# Mutating a minibinder against a Mycolicibacterium anti-sigma factor antagonist

Our target was the anti-sigma factor antagonist from Mycolicibacterium: MPRDLLTTRVRRLAGDITVLSVDGEIDLATAGILDAAVADATATASHAVVVDLTGVDFMGSAGLRILAQTHERLVPTTFVVVTDRAATRRPIEVTGLTELFSTFATLDAALAAVRRDPDDS

We started from this minibinder: MDFEEKLQKSSNRPQALLILLEYDEKTGGDDIRELRELLKKVDNKDAKKAIKLFLALNDAETDKERNFDEVLEWFLKKE

The predicted pose of the binder on its target:
Amino acid sequence: MPRDLLTTRVRRLAGDITVLSVDGEIDLATAGILDAAVADATATASHAVVVDLTGVDFMGSAGLRILAQTHERLVPTTFVVVTDRAATRRPIEVTGLTELFSTFATLDAALAAVRRDPDDS
Amino acid sequence: MDFEEKLQKSSNRPQALLILLEYDEKTGGDDIRELRELLKKVDNKDAKKAIKLFLALNDAETDKERNFDEVLEWFLKKE
């Protein structure tokens, strides 16, 4: 079996928060893997979805498409992205995708931003 | 509504970019010459900027070299 150049991991956290962590390169060859992982991770999301790109060392236009489409599909569910490396942060910033979804430099910051007040449940 | 018409009617740069990205997926990335020609024809300023950004990203992606940030910085300075 050929090795994947992209790996993903889903975590379901308290408060109906889903975290999809992505590692590797996002390009035309791996876009199908990411598309499938996003579809699977978001199928049961109800409060917030966090896509963690801190493990991504290259992201092409296919990645930008998937992020924008994920936002569009998830409205009104909260969608945020964790990005720090220039390889993912700069494309998101210069394209204006930050007008669609919030970005954070760390997972902890993203989680703090999407956590509900426990008394609101 | 066709692709060119959607672009001309886009309301802002992120909307125009999403239209481009969805079209690019549909063509399997085989649209770069068409987009260069559309850049000459499109009057909508947000659509023009979105096409330029997409083409700059495509150039950097094709190279997969460290100059990705440099290409984007150069493009942003022209704005």
């Amino acid at each position: 079996m050929p090795r994947d150049l992209l790996t993903t991991r889903v975590r379901r956290l308290a408060g109906d928060i889903t975290v999809l962590s992505v590692d590797g390169e996002i390009d035309l060859a791996t876009a199908g893997i990411l598309d499938a992982a996003v579809a699977d991770a978001t199928a049961t999301a109800s409060h917030a979805v966090v896509v963690d790109l801190t493990g991504v060392d290259f992201m092409g236009s296919a990645g930008l498409r998937i992020l924008a489409q994920t936002h569009e599909r998830l409205v009104p569910t909260t969608f945020v992205v964790v990005t720090d490396r220039a390889a993912t942060r700069r494309p998101i910033e210069v394209t204006g995708l930050t007008e669609l979804f919030s970005t954070f430099a760390t997972l902890d910051a993203a989680l703090a931003a999407v956590r509900r007040d426990p008394d609101d449940s | 509504m066709d692709f060119e018409e959607k672009l001309q009617k886009s309301s802002n740069r992120p909307q125009a970019l999403l239209i481009l990205l969805e079209y690019d997926e549909k063509t399997g990335g085989d649209d770069i010459r068409e987009l260069r020609e559309l850049l000459k024809k499109v009057d909508n300023k947000d659509a023009k900027k979105a096409i330029k950004l997409f083409l700059a990203l495509n150039d950097a992606e094709t190279d997969k070299e460290r100059n990705f940030d440099e290409v984007l910085e150069w493009f942003l300075k022209k704005e």

Every structure here was modeled, and every verdict on binding is a prediction from the modeled interface rather than a measurement.

## Pro14 to Gly, Leu18 to Phe, Glu22 to Val

This variant, with all three mutations in the binder's second helix, scored below the starting design. It could not be placed reliably on the target. Originally, Pro14 had rested against the target's Glu99 and Leu100, Leu18 against its Ala68, Gln69 and Glu72, and Glu22 had hydrogen-bonded to its Gln69. Glycine can loosen a helix and valine cannot make that hydrogen bond, but we could not single out a cause. The starting sequence remained our working design.

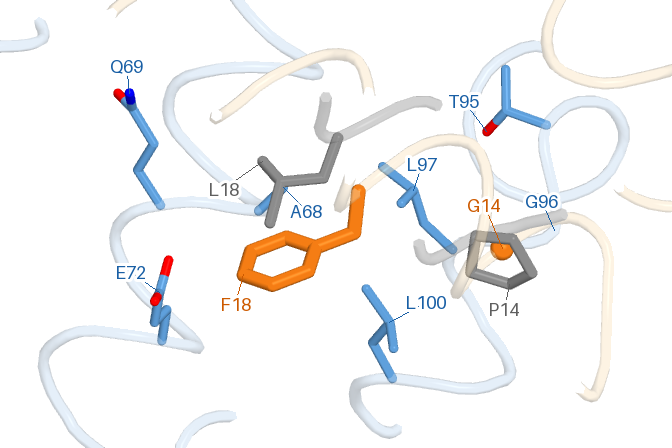
Leu18 to Phe and Pro14 to Gly near the target's Ala68, Gln69, Glu72 and Leu100, with old side chains gray, new ones orange and target residues blue. Throughout, dashed lines are the polar contacts of just the one model drawn; the text counts only contacts that most of the models share.

## Leu18 to Phe, Lys26 to Gln, Ala50 to Met

Together, these mutations were predicted to boost binding. Phe18 kept leucine's contact with the target's Ala68 and traded its Gln69 and Glu72 for Leu100. In the fourth helix, Ala50 had made no lasting contact, whereas Met50 reached the target's Val94 and Thr95. Position 26 stayed clear of the interface. The binder's Asp24 also gained a hydrogen bond to the target's Ser61, although a few contacts elsewhere faded.

The larger hydrophobic side chains plausibly covered more nonpolar surface, but neither was tested alone. All three mutations entered the working design.

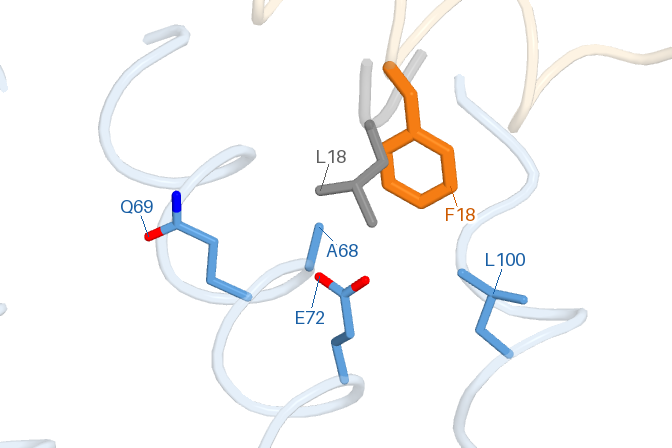
Leu18 to Phe beside the target's Ala68, Gln69, Glu72 and Leu100.

## Gln15 to Val

This single mutation scored far below the working design, and we left it behind. Gln15, in the second helix, had no persistent contact with the target, yet the variant lacked a dependable binding pose. Valine branches close to the backbone and suits helices poorly, which might matter here, but the contacts offered no explanation.

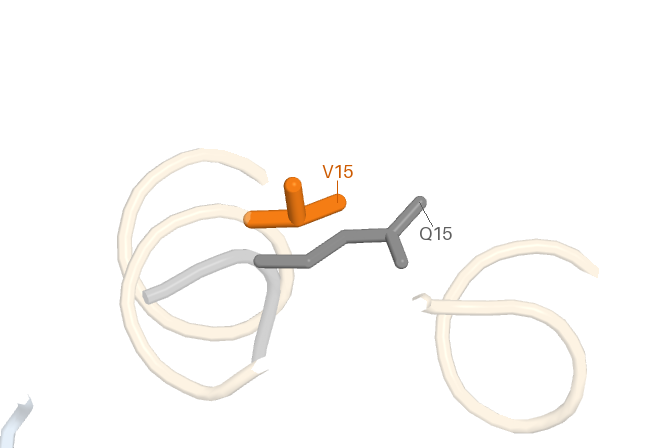
Gln15 to Val, with no target residue close enough to draw.

## Phe18 to Ile

Isoleucine here was predicted to diminish binding sharply. The phenylalanine had spanned the target's Ala68 and Leu100, and without it the complex became uncertain. Isoleucine is also hydrophobic, but it is shorter and beta-branched, so reach and shape probably mattered as well as oiliness. We kept Phe18.

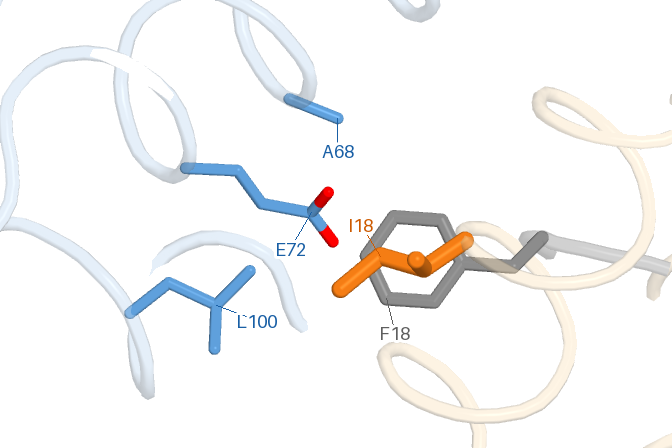
Phe18 to Ile near the target's Ala68, Glu72 and Leu100.

## Met1 to Pro, Glu4 to Ala, Arg13 to Asn

The variant scored far below the working design and was dropped. No convincing complex emerged. Of the three binder residues, only Arg13 had consistently touched the target, hydrogen-bonding from the second helix to the backbone of Glu93 and Val94. The shorter, uncharged asparagine might not reach that far, which made it the natural suspect, though it was not tested separately.

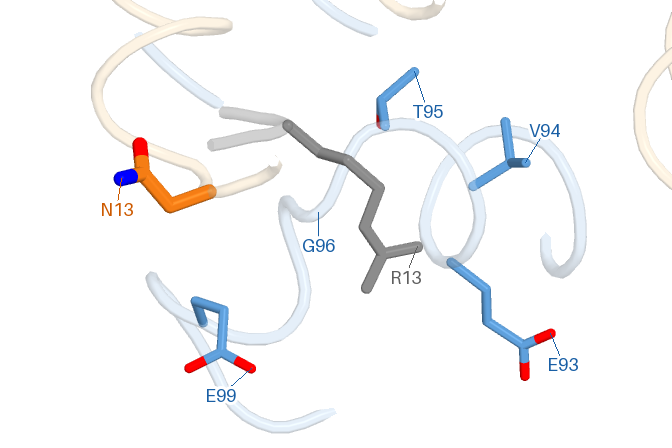
Arg13 to Asn beside the target's Glu93, Val94, Thr95, Gly96 and Glu99.

## Lys64 to Arg, Arg66 to Lys

This exchange scored about level with the working design. Both positions lay in the loop before the binder's fifth helix, and neither had held a regular contact. Arg64 now lay against the target's Glu25 and Phe58 and formed a salt bridge with that glutamate, while Lys66 stayed free. The charges were well matched, but an exposed salt bridge competes with water and may add little. We carried neither mutation forward.

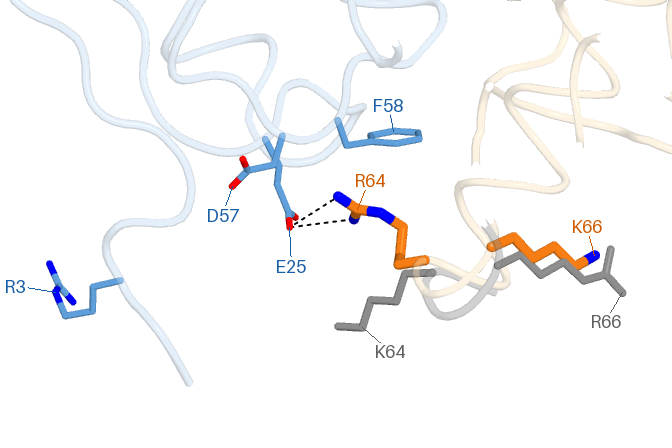
Lys64 to Arg and Arg66 to Lys, with the target's Arg3, Glu25, Asp57 and Phe58.

## Lys45 to Pro, Arg66 to Lys

Binding was predicted to diminish with this pair, so the working design stood. Neither position engaged the target before or after, but the interface shifted. The binder's Arg13 gained a salt bridge to the target's Glu99, while its Lys49 and Leu53 lost the target's Val94 and Pro91, respectively. Both lysine and leucine sat in the fourth helix with position 45, so the proline, lacking a backbone hydrogen-bond donor, may have disturbed that helix.

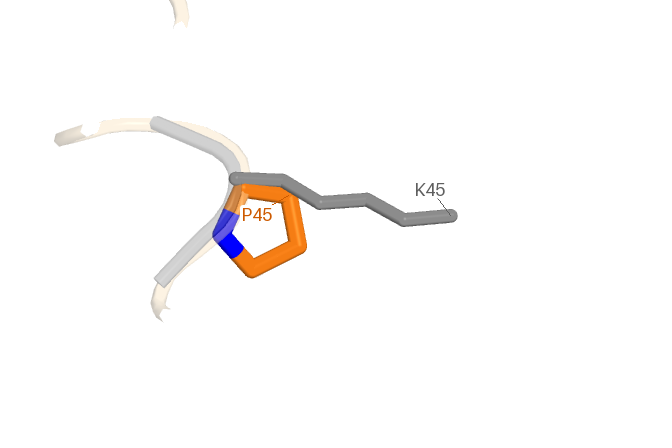
Lys45 to Pro, with the old binder laid onto the new pose and no target residue near enough to draw.

## Ile19 to Leu, Lys64 to Arg

These two scored below the working design and were not kept. Position 19, in the second helix, stayed off the target. Arg64, unlike the lysine before it, made salt bridges to the target's Glu25 and Asp27 and touched its Phe58. Meanwhile, the binder's Asp69 lost the target's Ala86. The contacts did not clearly explain the decline, and attractive new charge pairs were evidently no guarantee of improvement.

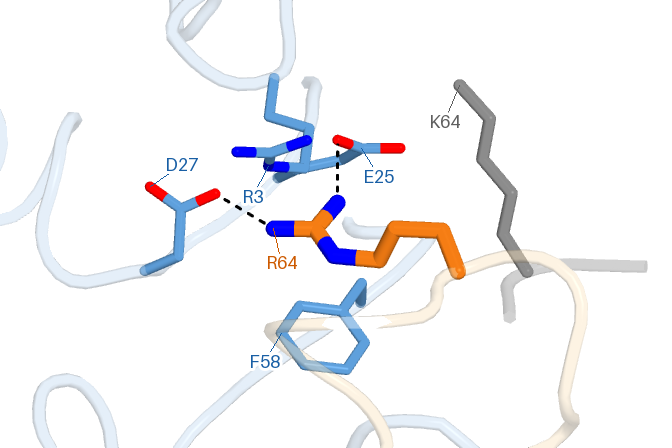
Lys64 to Arg near the target's Arg3, Glu25, Asp27 and Phe58.

## Lys64 to Leu, Phe68 to Trp, Glu73 to Asp

Here the prediction was for greatly diminished binding, and we discarded all three. The variant had no trustworthy pose. In the binder's fifth helix, Phe68 had sat against the target's Ala87 and Pro91, and Glu73 had paired with its Arg90; the binder's Lys64 had been unengaged. Tryptophan might have been too bulky, or aspartate too short for the salt bridge, but the effects could not be separated.

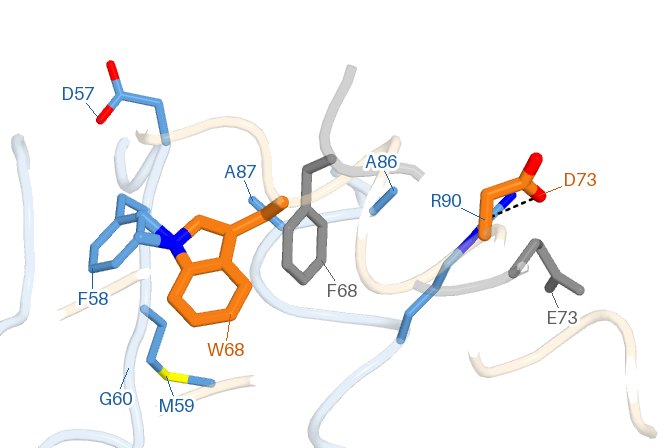
Phe68 to Trp and Glu73 to Asp, with target residues including Phe58, Ala86, Ala87 and Arg90.

## Leu17 to Phe, Leu21 to Phe, Gly28 to Val

This combination landed far below the working design. Its position on the target was left unresolved. Along the second helix, Leu17 had fitted against the target's Thr95 and Leu97, and Leu21 against its Ser61, Leu64 and Arg65. The binder's Gly28, in a loop, had only grazed the target's Leu28. Rigid rings may have crowded sites that suited leucine, or valine may have strained the loop. We retained the original residues.

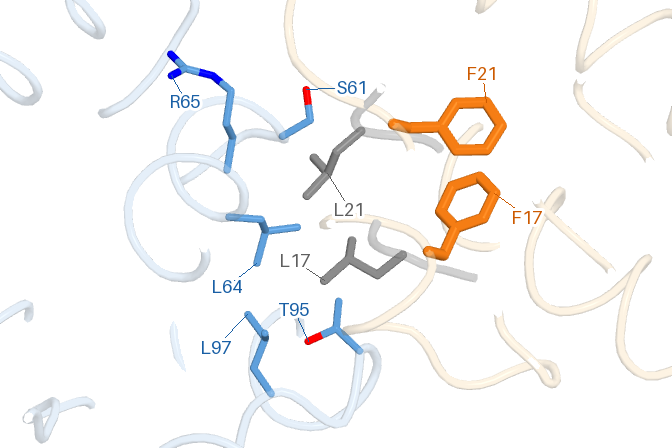
Leu21 to Phe and Leu17 to Phe, laid onto the earlier design's pose beside the target's Ser61, Leu64, Arg65, Thr95 and Leu97.

## Lys64 to Arg

On its own, this mutation was predicted to diminish binding, and lysine stayed. This time the arginine found no lasting partner. The binder's Lys49 and Met50 lost the target's Val94, and its Leu53 lost the target's Pro91, for no obvious reason. So the arginine's salt bridges came and went between variants, and it had brought no predicted gain either way.

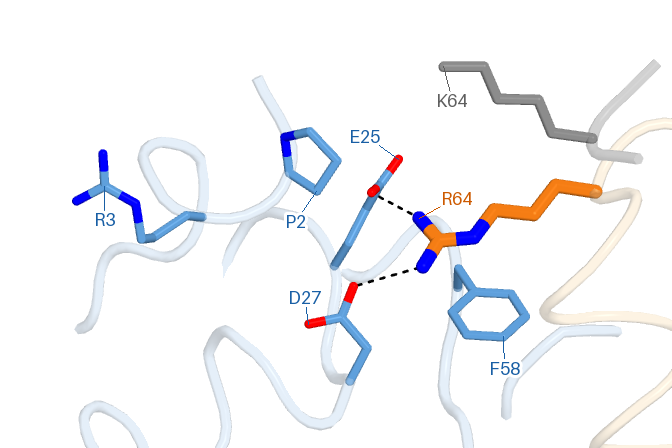
Lys64 to Arg, with the target's Pro2, Arg3, Glu25, Asp27 and Phe58.

## Gly28 to Ala, Lys49 to Glu, Asp69 to Glu

We saw this variant score far below the working design and set it aside. Its docking was unreliable. The binder's Lys49 had touched the target's Val94, and its Asp69 had met the target's Ala86 and formed a salt bridge with Arg90. Reversing one charge or lengthening the other side chain could have upset those contacts. The binder's Gly28, which only brushed the target, had now been replaced in two poor variants, though never alone.

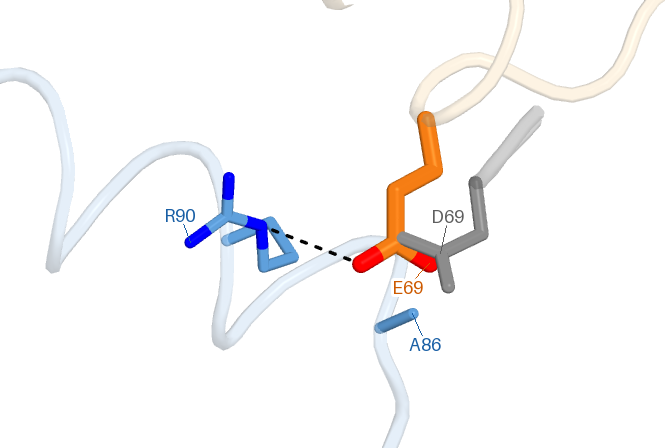
Asp69 to Glu beside the target's Ala86 and Arg90.

## Gln15 to Val, Arg66 to Lys

The pair scored below the working design and went no further. Neither position held onto the target before or after, and the only loss was between the binder's Asp69 and the target's Ala86. The decline was milder than with Val15 alone, and a pose survived, so valine did not inevitably undo the modeled complex. The contacts did not reveal why.

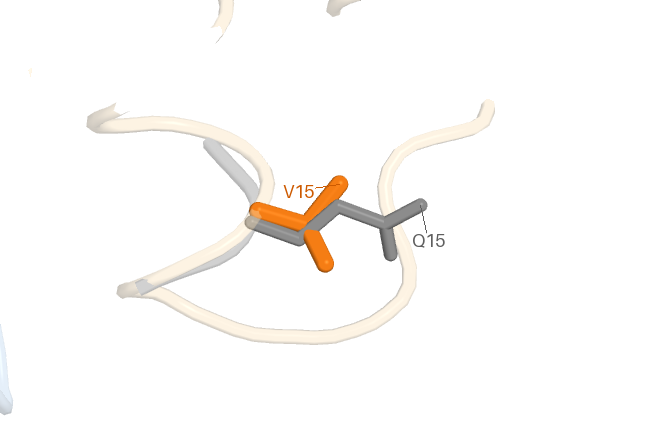
Gln15 to Val, with no target residue within drawing range.

## Gln15 to Val, Ala16 to Lys

A steep drop in binding was predicted for these neighboring mutations. Neither original residue had a stable target contact, yet the variant could not be docked with any certainty. Every variant carrying Val15 had now lost ground, consistent with an indirect cost to the second helix, while the role of Lys16 remained unclear. The working design was unchanged.

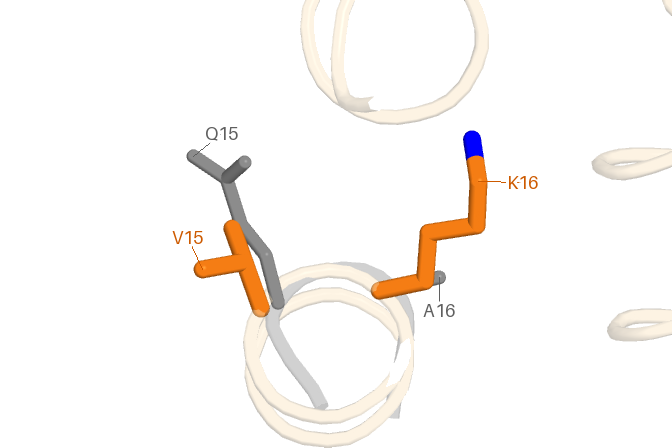
Gln15 to Val and Ala16 to Lys, with no target residue close enough to appear.

## Pro14 to Asn, Leu53 to Ile

This variant scored above the working design. Pro14 had leaned on the target's Gly96 and Glu99, whereas Asn14 hydrogen-bonded to Glu99. Next door, the binder's Arg13 gained a salt bridge to that glutamate and contacts with the target's Thr95 and Gly96, giving up its hydrogen bond to the Val94 backbone. In the fourth helix, Ile53 kept leucine's contact with the target's Val94 but not with Pro91, and the binder's Lys49 and Met50 let go of Val94.

Better polar pairing around the target's Glu99 was a plausible explanation, though neither mutation was isolated. Both joined the working design.

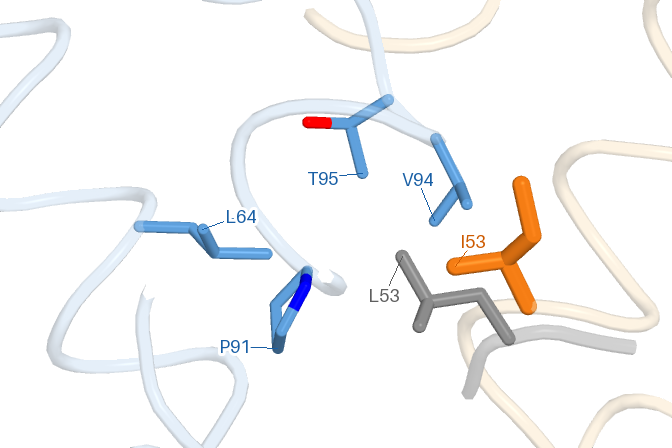
Leu53 to Ile among the target's Leu64, Pro91, Val94 and Thr95.

## Lys64 to Val

Valine was predicted to diminish binding. In the updated working design, the binder's Lys64 had come to form salt bridges with the target's Glu25 and Asp27 and to lie against its Phe58. Short, uncharged Val64 kept none of this. That acidic patch seemed to favor a long, positive side chain, although the arginine variants had shown that charge alone was not enough. We kept lysine.

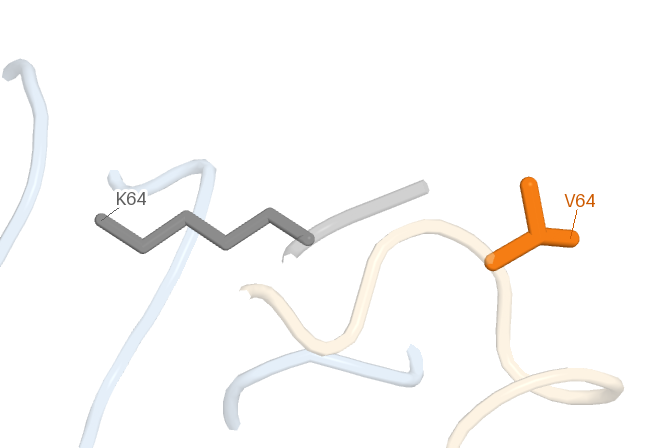
Lys64 to Val, with the old binder laid onto the new pose and no target residue close enough to show.

## Leu39 to His

This mutation was predicted to boost binding, and we adopted it. Position 39, in the binder's third helix, had no sustained target contact with either side chain. The one gain was elsewhere, between the binder's Leu57 and the target's Leu64. A subtle shift in the binder's helices was possible, but the contacts did not establish a mechanism.

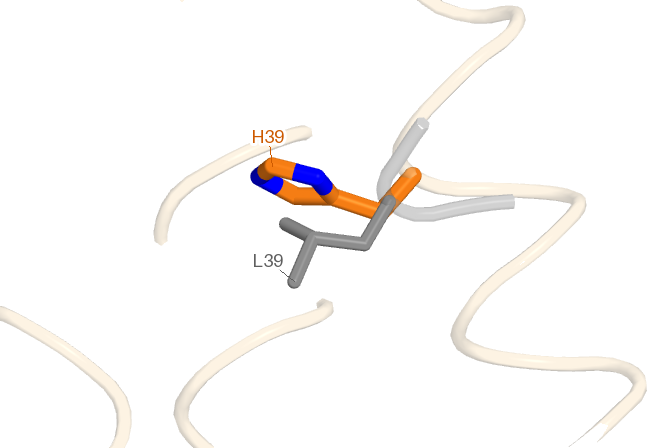
Leu39 to His, with no target residue near enough to be drawn.

## The resulting design

That variant was the best overall. It scored far above the start, with a confidently modeled interface, and carried Pro14 to Asn, Leu18 to Phe, Lys26 to Gln, Leu39 to His, Ala50 to Met and Leu53 to Ile.

Its sequence was: MDFEEKLQKSSNRNQALFILLEYDEQTGGDDIRELRELHKKVDNKDAKKMIKIFLALNDAETDKERNFDEVLEWFLKKE

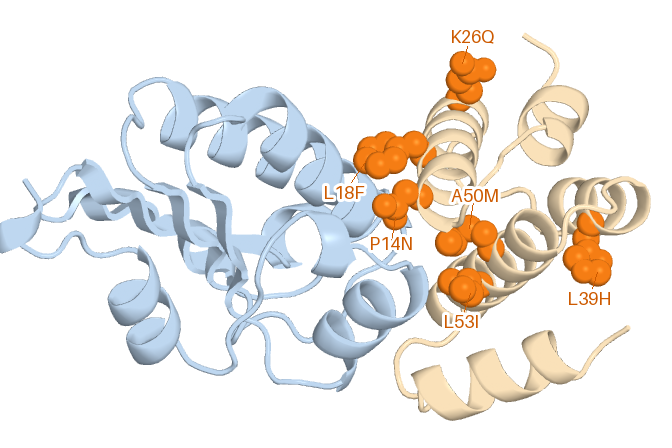
The whole final complex, with the target pale blue, the binder pale orange and side chains that differ from the start as orange spheres.

## What this target wanted from a binder

The predictions favored a hydrophobic center. On the binder's second helix, Leu17 met the target's Thr95 and Leu97, Phe18 its Ala68 and Leu100, and Leu21 its Leu64 and Arg65. From the fourth and fifth helices, Met50, Ile53, Leu57, Phe68 and Leu72 covered the target's Pro91, Val94 and Thr95.

Around that center, they favored complementary polar groups: the binder's Arg13 and Asn14 at the target's Glu99, Asp24 at its Ser61, Glu25 at its Arg65, and Asp69 at its Arg90. The binder's Lys64 faced the acidic patch on the target's loops.

The clearest things to avoid in the binder were isoleucine at 18, valine at 15, and arginine or valine at 64, each disfavored alone. Larger rings at 17, 21 and 68, proline at 45, and replacements for Arg13 or Gly28 were suspect only as parts of combinations. Above all, the predictions favored side chains with the right reach and shape over simply adding bulk or salt bridges.